# Mutating a minibinder against a ParE-like toxin

The target is the ParE-like toxin of a type II ParDE toxin-antitoxin system from Algoriphagus.

Target sequence: MNFEIKEEARRDLLIAFSYYEDASADLGEKFFKAIEVAFAFITKSPESYQVKRGSYREFRIRKFPFLIVYSIDSDSIVVYSVFNTWKNPNKKP

Starting binder sequence: MSERARRAEGERLIRERAERLGMTVAELQMALFMHPLRPDFERIRRLKAAGAPRAAVQAVIDGQ

A model of the two together, with the target as the first chain:
Amino acid sequence: MNFEIKEEARRDLLIAFSYYEDASADLGEKFFKAIEVAFAFITKSPESYQVKRGSYREFRIRKFPFLIVYSIDSDSIVVYSVFNTWKNPNKKP
Amino acid sequence: MSERARRAEGERLIRERAERLGMTVAELQMALFMHPLRPDFERIRRLKAAGAPRAAVQAVIDGQ
């Protein structure tokens, strides 16, 4: 089983990290570690998280309001985005 | 050597490297993705601590 992360998801992660660094000195690091844990769960049990919207699967990141959107394509896990589910779209940093 | 033997050799090498590092194969592949990402996180952190302009942080996010 291969593991790939799309550039859009990479940008999502860096944007979120930058946001949490502004919020608190340690939140950026906690977020990064939460992402590592989430990817480890997905890579160990990719089919355990059900399709929620169309053909995409969603993994909720613990303690953070983010969903990892991924799919299983052939024998590859492909992460497409990291979506903030709790932010008000009209709220600005 | 067949395609299966070549694939098996590649899988063995990845497994051996993961074992030396104390990781699973999936963890090693994830770490190889996260490898270039960690320097970007550190650069954003350092830029913010130094009071750098938002444009400098944005450049890291944009990959230059």

All structures and binding effects here are computed rather than measured, so they may be mistaken.

## Design 1

The combination p.Leu37Tyr, p.Ile44Ala and p.Val60Gly is a large predicted loss for binding. In the starting binder, Leu37 rests against target Leu14 and Phe32, Ile44 covers target Leu14, Phe17 and Ser18, and Val60 grazes target Arg10 and Leu14. The variant cannot be placed reliably. Adding a bulky, partly polar ring while trimming two nonpolar side chains plausibly spoils the fit around target Leu14. The starting binder remains the parent sequence.

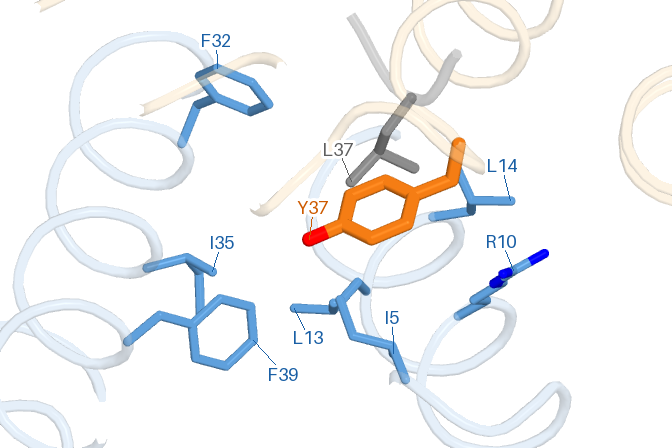
Close-up of p.Leu37Tyr, with the old side chain gray, the new one orange and target residues, including Leu14 and Phe32, blue. Each close-up shows one of several predicted models, with close polar atoms joined by dashes; the text goes by what most predictions agree on, which may be fewer bonds.

## Design 2

With p.Phe33His, p.Val57Ile and p.Asp62Asn in place, the binder is predicted to roughly match the parent sequence. Binder Phe33 packs against target Ile5 and Phe39. Histidine loses Phe39 but hydrogen-bonds to target Arg10 and the Phe3 backbone. On binder helix 3, position 57 loses a marginal contact with target Ser18, and neutral Asn62 gives up the salt bridge to target Arg11. Gains and losses may cancel, and nothing is carried forward.

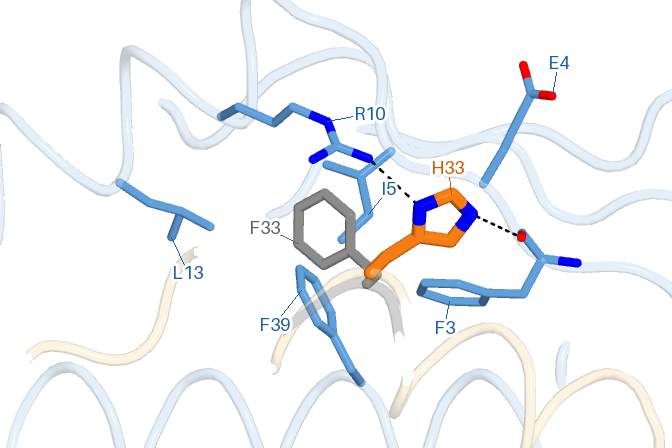
The p.Phe33His mutation beside target Phe3, Ile5, Arg10 and Phe39.

## Design 3

The p.Leu37Gln, p.Arg38Trp and p.Gln58Glu changes seem to hurt predicted binding and are dropped. No dependable structure emerges, but glutamine would put a polar amide against hydrophobic target Leu14 and Phe32, and tryptophan cannot reproduce the salt bridge from binder Arg38 to target Glu29. Binder Gln58 only brushes target Arg11, making it a less obvious suspect.

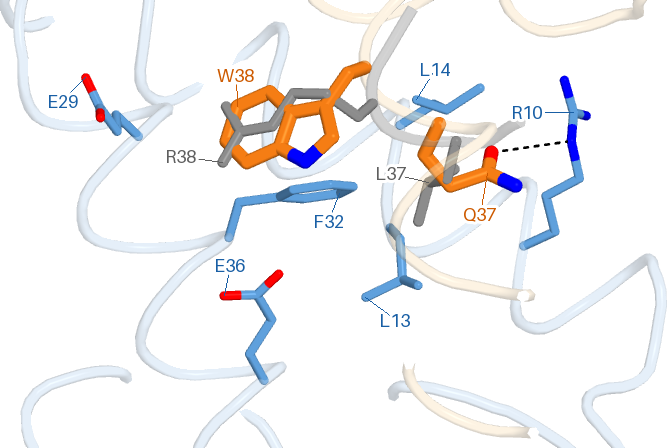
The p.Leu37Gln and p.Arg38Trp mutations with target Leu14, Glu29 and Phe32.

## Design 4

In the p.Ala26Pro, p.Met30Ala and p.Lys48Phe variant, modelled binding is stronger than in the parent sequence. All three sit on binder helix 2. Ala26 hardly reaches target Thr43, whereas Pro26 packs against target Lys44. Shortening Met30 trades target Phe3 and Glu36 for Ala40 while retaining Phe39.

Binder Phe48 lies over target Ser18, Glu21 and Asp22 without lysine's hydrogen bond and salt bridge, but binder Arg54 now pairs with that aspartate, perhaps compensating. No mutation can be credited alone, and all three enter the parent sequence.

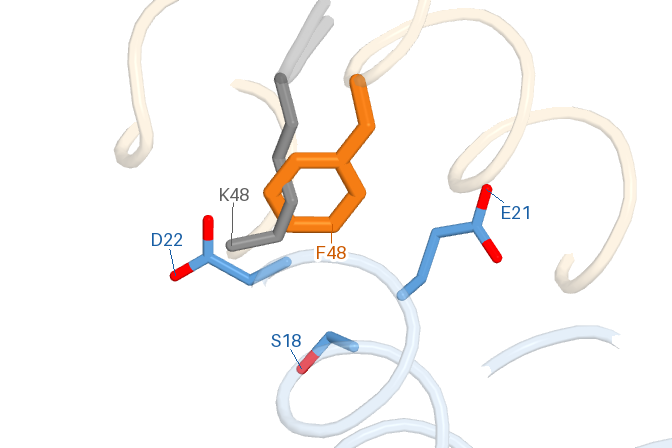
The p.Lys48Phe mutation beside target Ser18, Glu21 and Asp22.

## Design 5

Together, p.Leu37Phe, p.Arg45Glu and p.Phe48Leu are a heavy loss for predicted binding and are rejected. Binder Arg45 lies against target Phe17 and Glu21 and forms a salt bridge with Glu29, so glutamate here probably meets repulsion. Binder Leu37, now by target Ile5 and Arg10, also grows, while position 48 loses its ring. Without a trustworthy model of the complex, the new contacts are unknown.

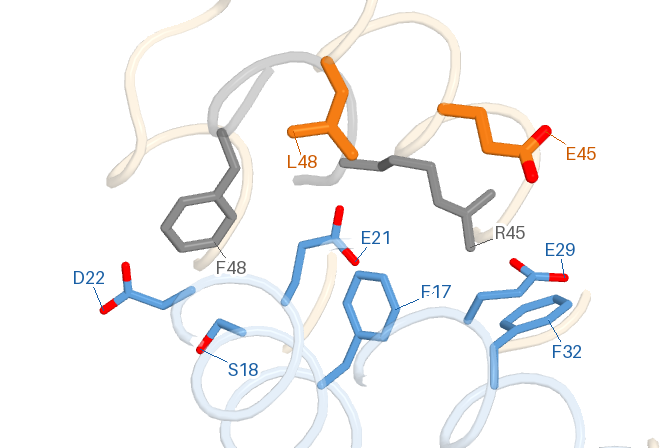
The p.Phe48Leu and p.Arg45Glu mutations laid onto the parent pose, near target Phe17, Glu21, Asp22 and Glu29.

## Design 6

With p.Arg7Leu and p.Ala30Met in place, the binder is predicted to fall far short of the parent sequence, which stays. Leucine cannot keep the salt bridge from Arg7, on binder helix 1, to target Asp75. Methionine restores bulk where binder Ala30 meets target Phe39 and Ala40. The starting binder accommodates Met30, so any crowding would depend on context, and the variant's placement is too uncertain to tell.

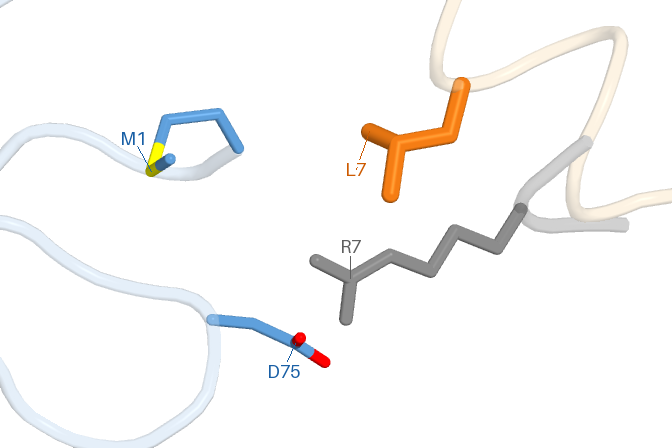
The p.Arg7Leu mutation overlaid on the parent pose, with target Met1 and Asp75.

## Design 7

The p.Arg45Gln, p.Arg54Ala and p.Val60Ala changes seem to hurt computed binding badly and are discarded. Binder Arg45 and Arg54 pair with target Glu29 and Asp22 respectively, while binder Val60 just skims target Leu14. No clear binding mode results. Removing two positive charges that face an acidic surface is a likely explanation.

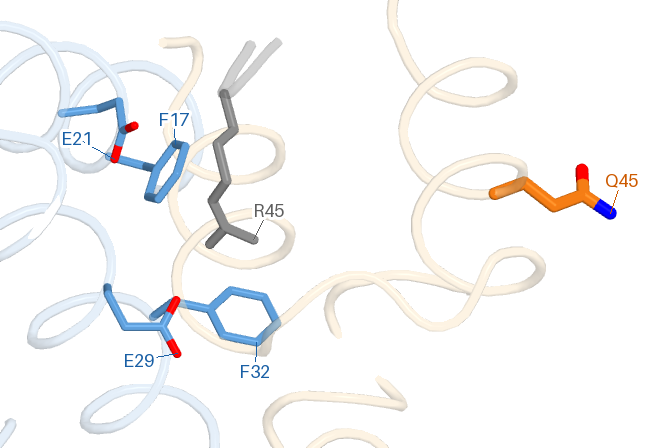
The p.Arg45Gln mutation superimposed on the parent pose, near target Phe17, Glu21 and Glu29.

## Design 8

In the p.Phe41Leu, p.Arg54His and p.Ile61Leu variant, binding is expected to be far weaker than in the parent sequence. Binder Phe41 sits among target Leu14, Phe17, Phe32 and Ile35, and binder Ile61 meets target Leu14 and Ile15. Both replacements stay hydrophobic but change shape, and mostly neutral histidine is a poor partner for target Asp22. Either effect could matter, but the variant docks too uncertainly to say, and it is set aside.

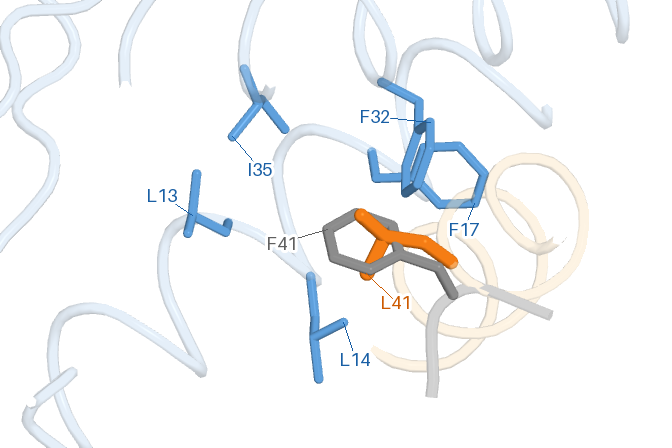
The p.Phe41Leu mutation laid onto the parent pose, among target Leu14, Phe17, Phe32 and Ile35.

## Design 9

The set p.Pro26Ile, p.Met34Glu and p.Phe48Val is a predicted loss for binding and is not kept. Binder Met34 nestles against target Phe32, Ile35, Glu36 and Phe39. Glutamate holds none of these contacts, probably because a carboxylate suits neither the hydrophobic patch nor the neighbouring acid. Binder Ile26 loses target Lys44, and binder Val48 retains only target Glu21. The binder shifts, and new contacts, such as its His35 against target Phe39, apparently fail to compensate.

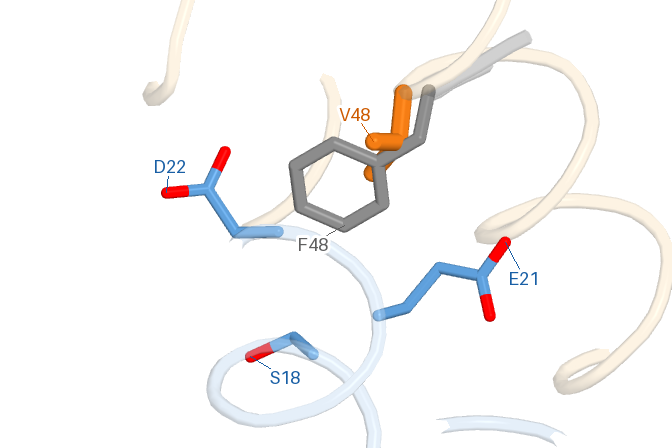
The p.Phe48Val mutation beside target Ser18, Glu21 and Asp22.

## Design 10

With p.Gln29Ser, p.Val60Trp and p.Ile61Asp in place, the binder greatly underperforms the parent sequence in the prediction and is dropped. Its position on the target is unresolved. Aspartate would press a charge against target Leu14 and Ile15, where binder Ile61 normally packs. Tryptophan may crowd the same area, and serine may be too short to keep binder Gln29's contacts with target Phe3 and Thr43.

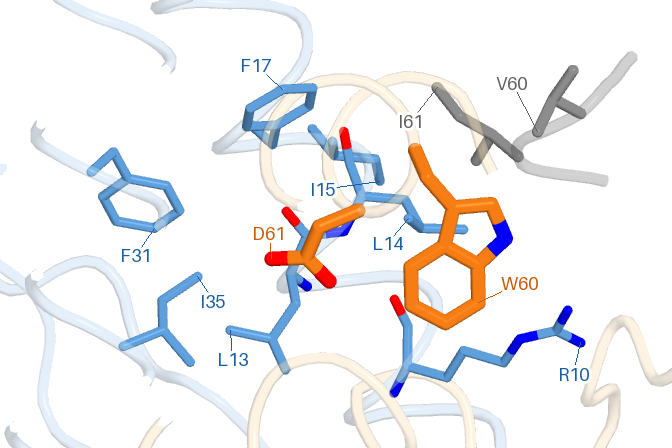
The p.Ile61Asp and p.Val60Trp mutations overlaid on the parent pose, near target Arg10, Leu14 and Ile15.

## Design 11

The p.Pro39Arg and p.Phe41Met changes seem to help predicted binding, and both join the parent sequence. Binder Met41 keeps the ring's contacts with target Phe17 and Phe32 but lets go of Leu14 and Ile35. Binder position 39 has no lasting contact before or after.

Further along the interface, binder Pro26 moves from target Lys44 to Met1 and Thr43, and binder Gln29 leaves target Thr43 and gains a hydrogen bond to Asn2. Removing a proline within helix 2 may relax the backbone, or flexible methionine may let the helix settle differently. This design cannot separate the two.

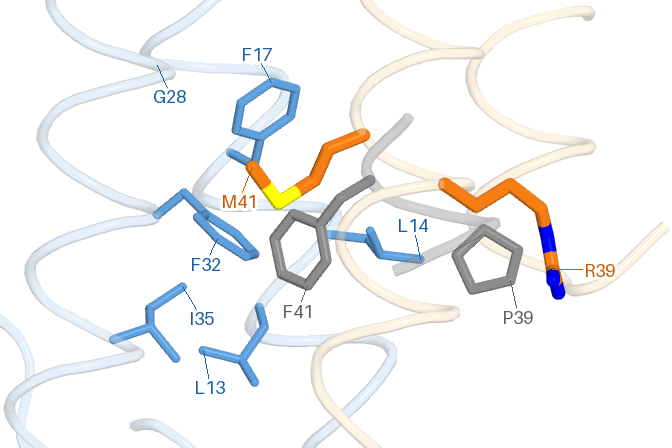
The p.Phe41Met and p.Pro39Arg mutations with target Leu14, Phe17, Phe32 and Ile35.

## Design 12

In the p.Ile14Ala, p.Val25Thr and p.Ala56Asp variant, modelled binding is about as strong as in the parent sequence, which is retained. Binder positions 14 and 56, on helices 1 and 3, do not engage the target in either form. Threonine is close to valine in shape and makes the same glancing contact with target Met1 and Asn2, so the target probably sees little difference.

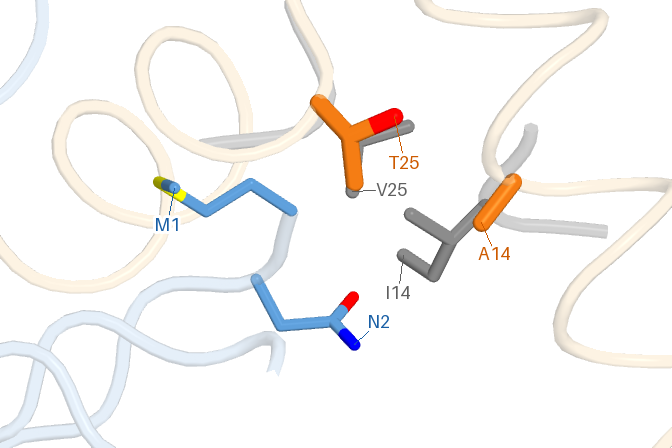
The p.Val25Thr and p.Ile14Ala mutations with target Met1 and Asn2.

## Design 13

The combination p.Arg7Lys, p.Val25Thr and p.Leu28Val is predicted to be roughly binding-neutral and is not adopted. Binder Arg7 no longer holds target Asp75 in this parent sequence, and lysine finds no partner either. Binder position 28 stays out of contact, and Thr25 again only grazes target Met1 and Asn2. Mild changes at the periphery fit the flat result.

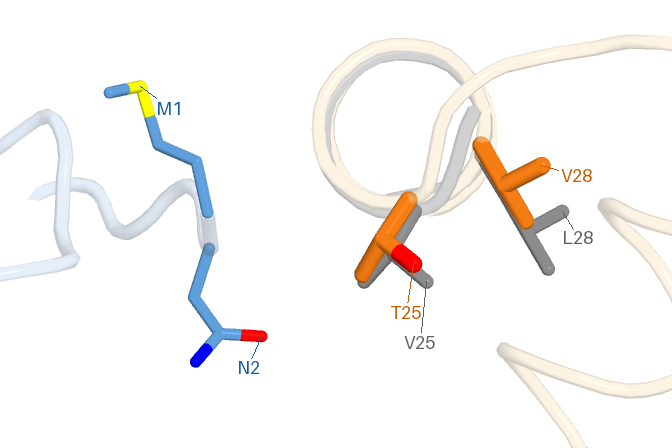
The p.Val25Thr and p.Leu28Val mutations with target Met1 and Asn2.

## Design 14

With p.Arg7Lys, p.Leu28Val and p.Ala31Met in place, the binder is expected to perform much like the parent sequence, which stands. None of these positions contacts the target consistently, before or after. Binder positions 28 and 31 belong to the main binding helix but presumably face away from the target, leaving room for changes in size.

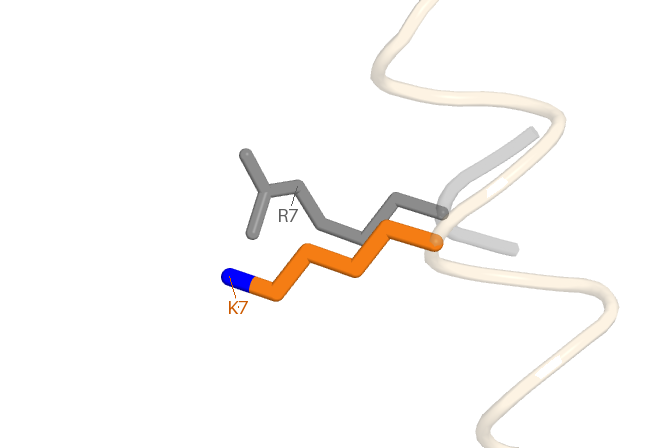
The p.Arg7Lys mutation, with no target residue near enough to draw.

## Design 15

The p.Gln29Phe, p.Arg38Met and p.Gln58Asp changes appear to hurt modelled binding and are left out. Binder Gln29 hydrogen-bonds to target Asn2 and the Phe3 backbone, which a phenyl ring cannot do. Binder Met38 still lies against target Phe32 but lacks the salt bridge to Glu29, and binder Asp58 loses a faint contact with target Arg11. Binder Phe33 also comes away from target Ile5, Arg10 and Leu13, suggesting that the polar links help seat the neighbouring ring.

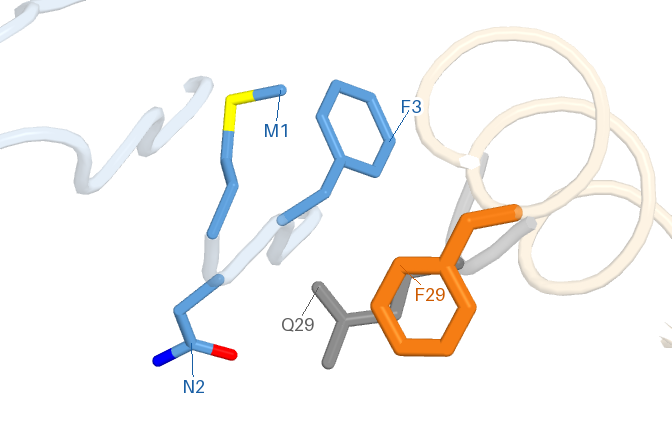
The p.Gln29Phe mutation beside target Met1, Asn2 and Phe3.

## Design 16

In the p.Met34Tyr, p.Arg45Asn and p.Ile61Gln variant, predicted binding is far weaker than in the parent sequence, so none is kept. There is no reliable complex to inspect, but each mutation alters a well-connected residue. Rigid tyrosine may not fit methionine's site by target Phe32, Ile35 and Phe39. Asparagine cannot form arginine's salt bridges to target Glu21 and Glu29, and glutamine brings polarity to target Leu14 and Ile15.

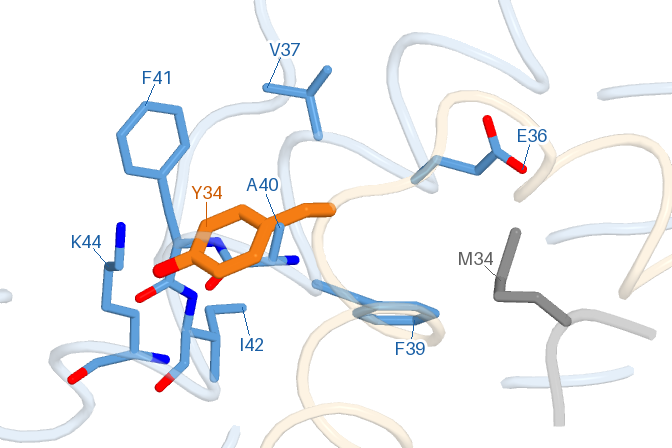
The p.Met34Tyr mutation superimposed on the parent pose, near target Glu36, Phe39 and Ala40.

## Design 17

Together, p.Gln29Thr, p.Phe33Met and p.Phe48Arg are a loss for computed binding, and the parent sequence stays. Binder Thr29 keeps the hydrogen bond to the target Phe3 backbone but not the one to Asn2. Binder Phe33 spans target Ile5, Arg10, Leu13 and Phe39, of which methionine reaches only Ile5. Binder Arg48 gains a hydrogen bond to target Ser18 and a salt bridge to Asp22, so the other two mutations look the likelier causes.

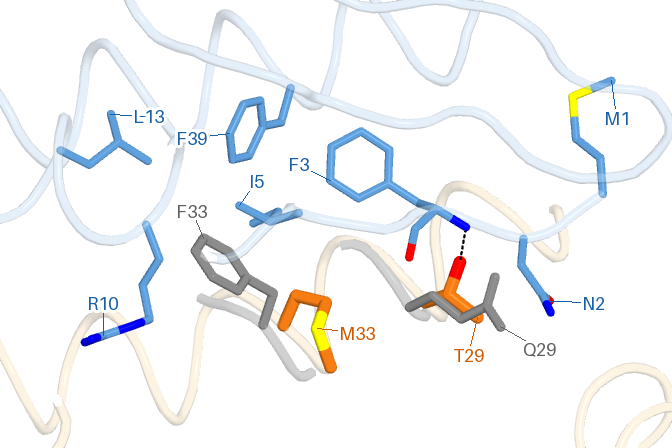
The p.Gln29Thr and p.Phe33Met mutations with target Asn2, Phe3, Ile5 and Phe39.

## Design 18

With p.Arg7Lys, p.His35Met and p.Phe48Lys in place, the binder is predicted to outperform the parent sequence, and all three are kept. Where binder Phe48 offers only packing, the restored lysine hydrogen-bonds to target Ser18 and pairs with Asp22 while still lying along Glu21. Binder positions 7 and 35 make no persistent contact in either form. Lys48 is thus the most visible explanation, hinting that design 4 gains despite its phenylalanine, though an indirect effect of the other mutations remains possible.

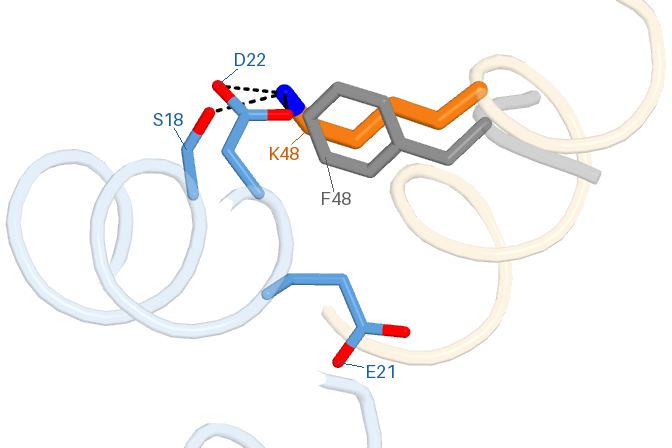
The p.Phe48Lys mutation beside target Ser18, Glu21 and Asp22.

## The final binder and what the target wants

Design 18 is the best overall, with a confidently modelled interface and far better predicted binding than the start. Its net mutations are p.Arg7Lys, p.Ala26Pro, p.Met30Ala, p.His35Met, p.Pro39Arg and p.Phe41Met.

Final binder sequence: MSERARKAEGERLIRERAERLGMTVPELQAALFMMPLRRDMERIRRLKAAGAPRAAVQAVIDGQ

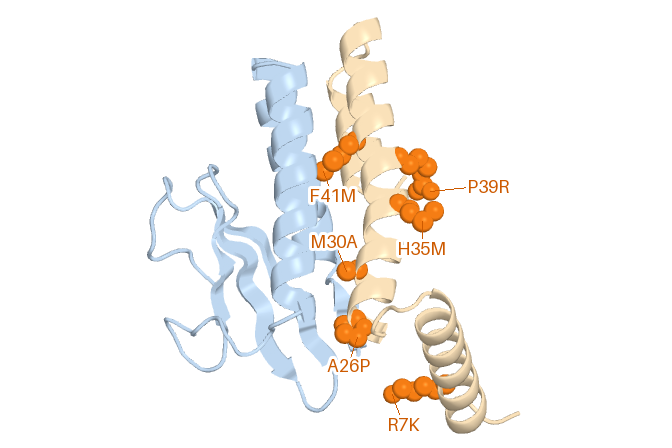
The whole final complex, with the target pale blue, the binder pale orange and side chains that differ from the start as orange spheres.

The predictions favor a hydrophobic stripe along binder helix 2, made of Phe33, Met34, Leu37, Met41 and Ile44 and supported by Ile61 on helix 3. It covers the target surface around Leu13, Leu14, Phe17, Phe32, Ile35 and Phe39. Shape seems to count as well as hydrophobicity: methionine at binder position 41 accompanies a gain, while leucine accompanies a large loss.

Around that stripe, they favor complementary charges. Binder Arg38, Arg45 and Lys48 face the acidic patch of target Glu21, Asp22 and Glu29, while binder Asp40 and Asp62 pair with target Arg10 and Arg11, although the last pair may be dispensable. Near the target's N-terminus, the favored binder has compact Pro26 and Ala30 and a hydrogen-bonding Gln29.

The predictions argue against polar or charged replacements at binder positions 34, 37 and 61, larger rings at 34 and 37, and losing the positive charge at 38 or 45. Because every design changes several residues at once, each preference is an inference from combinations.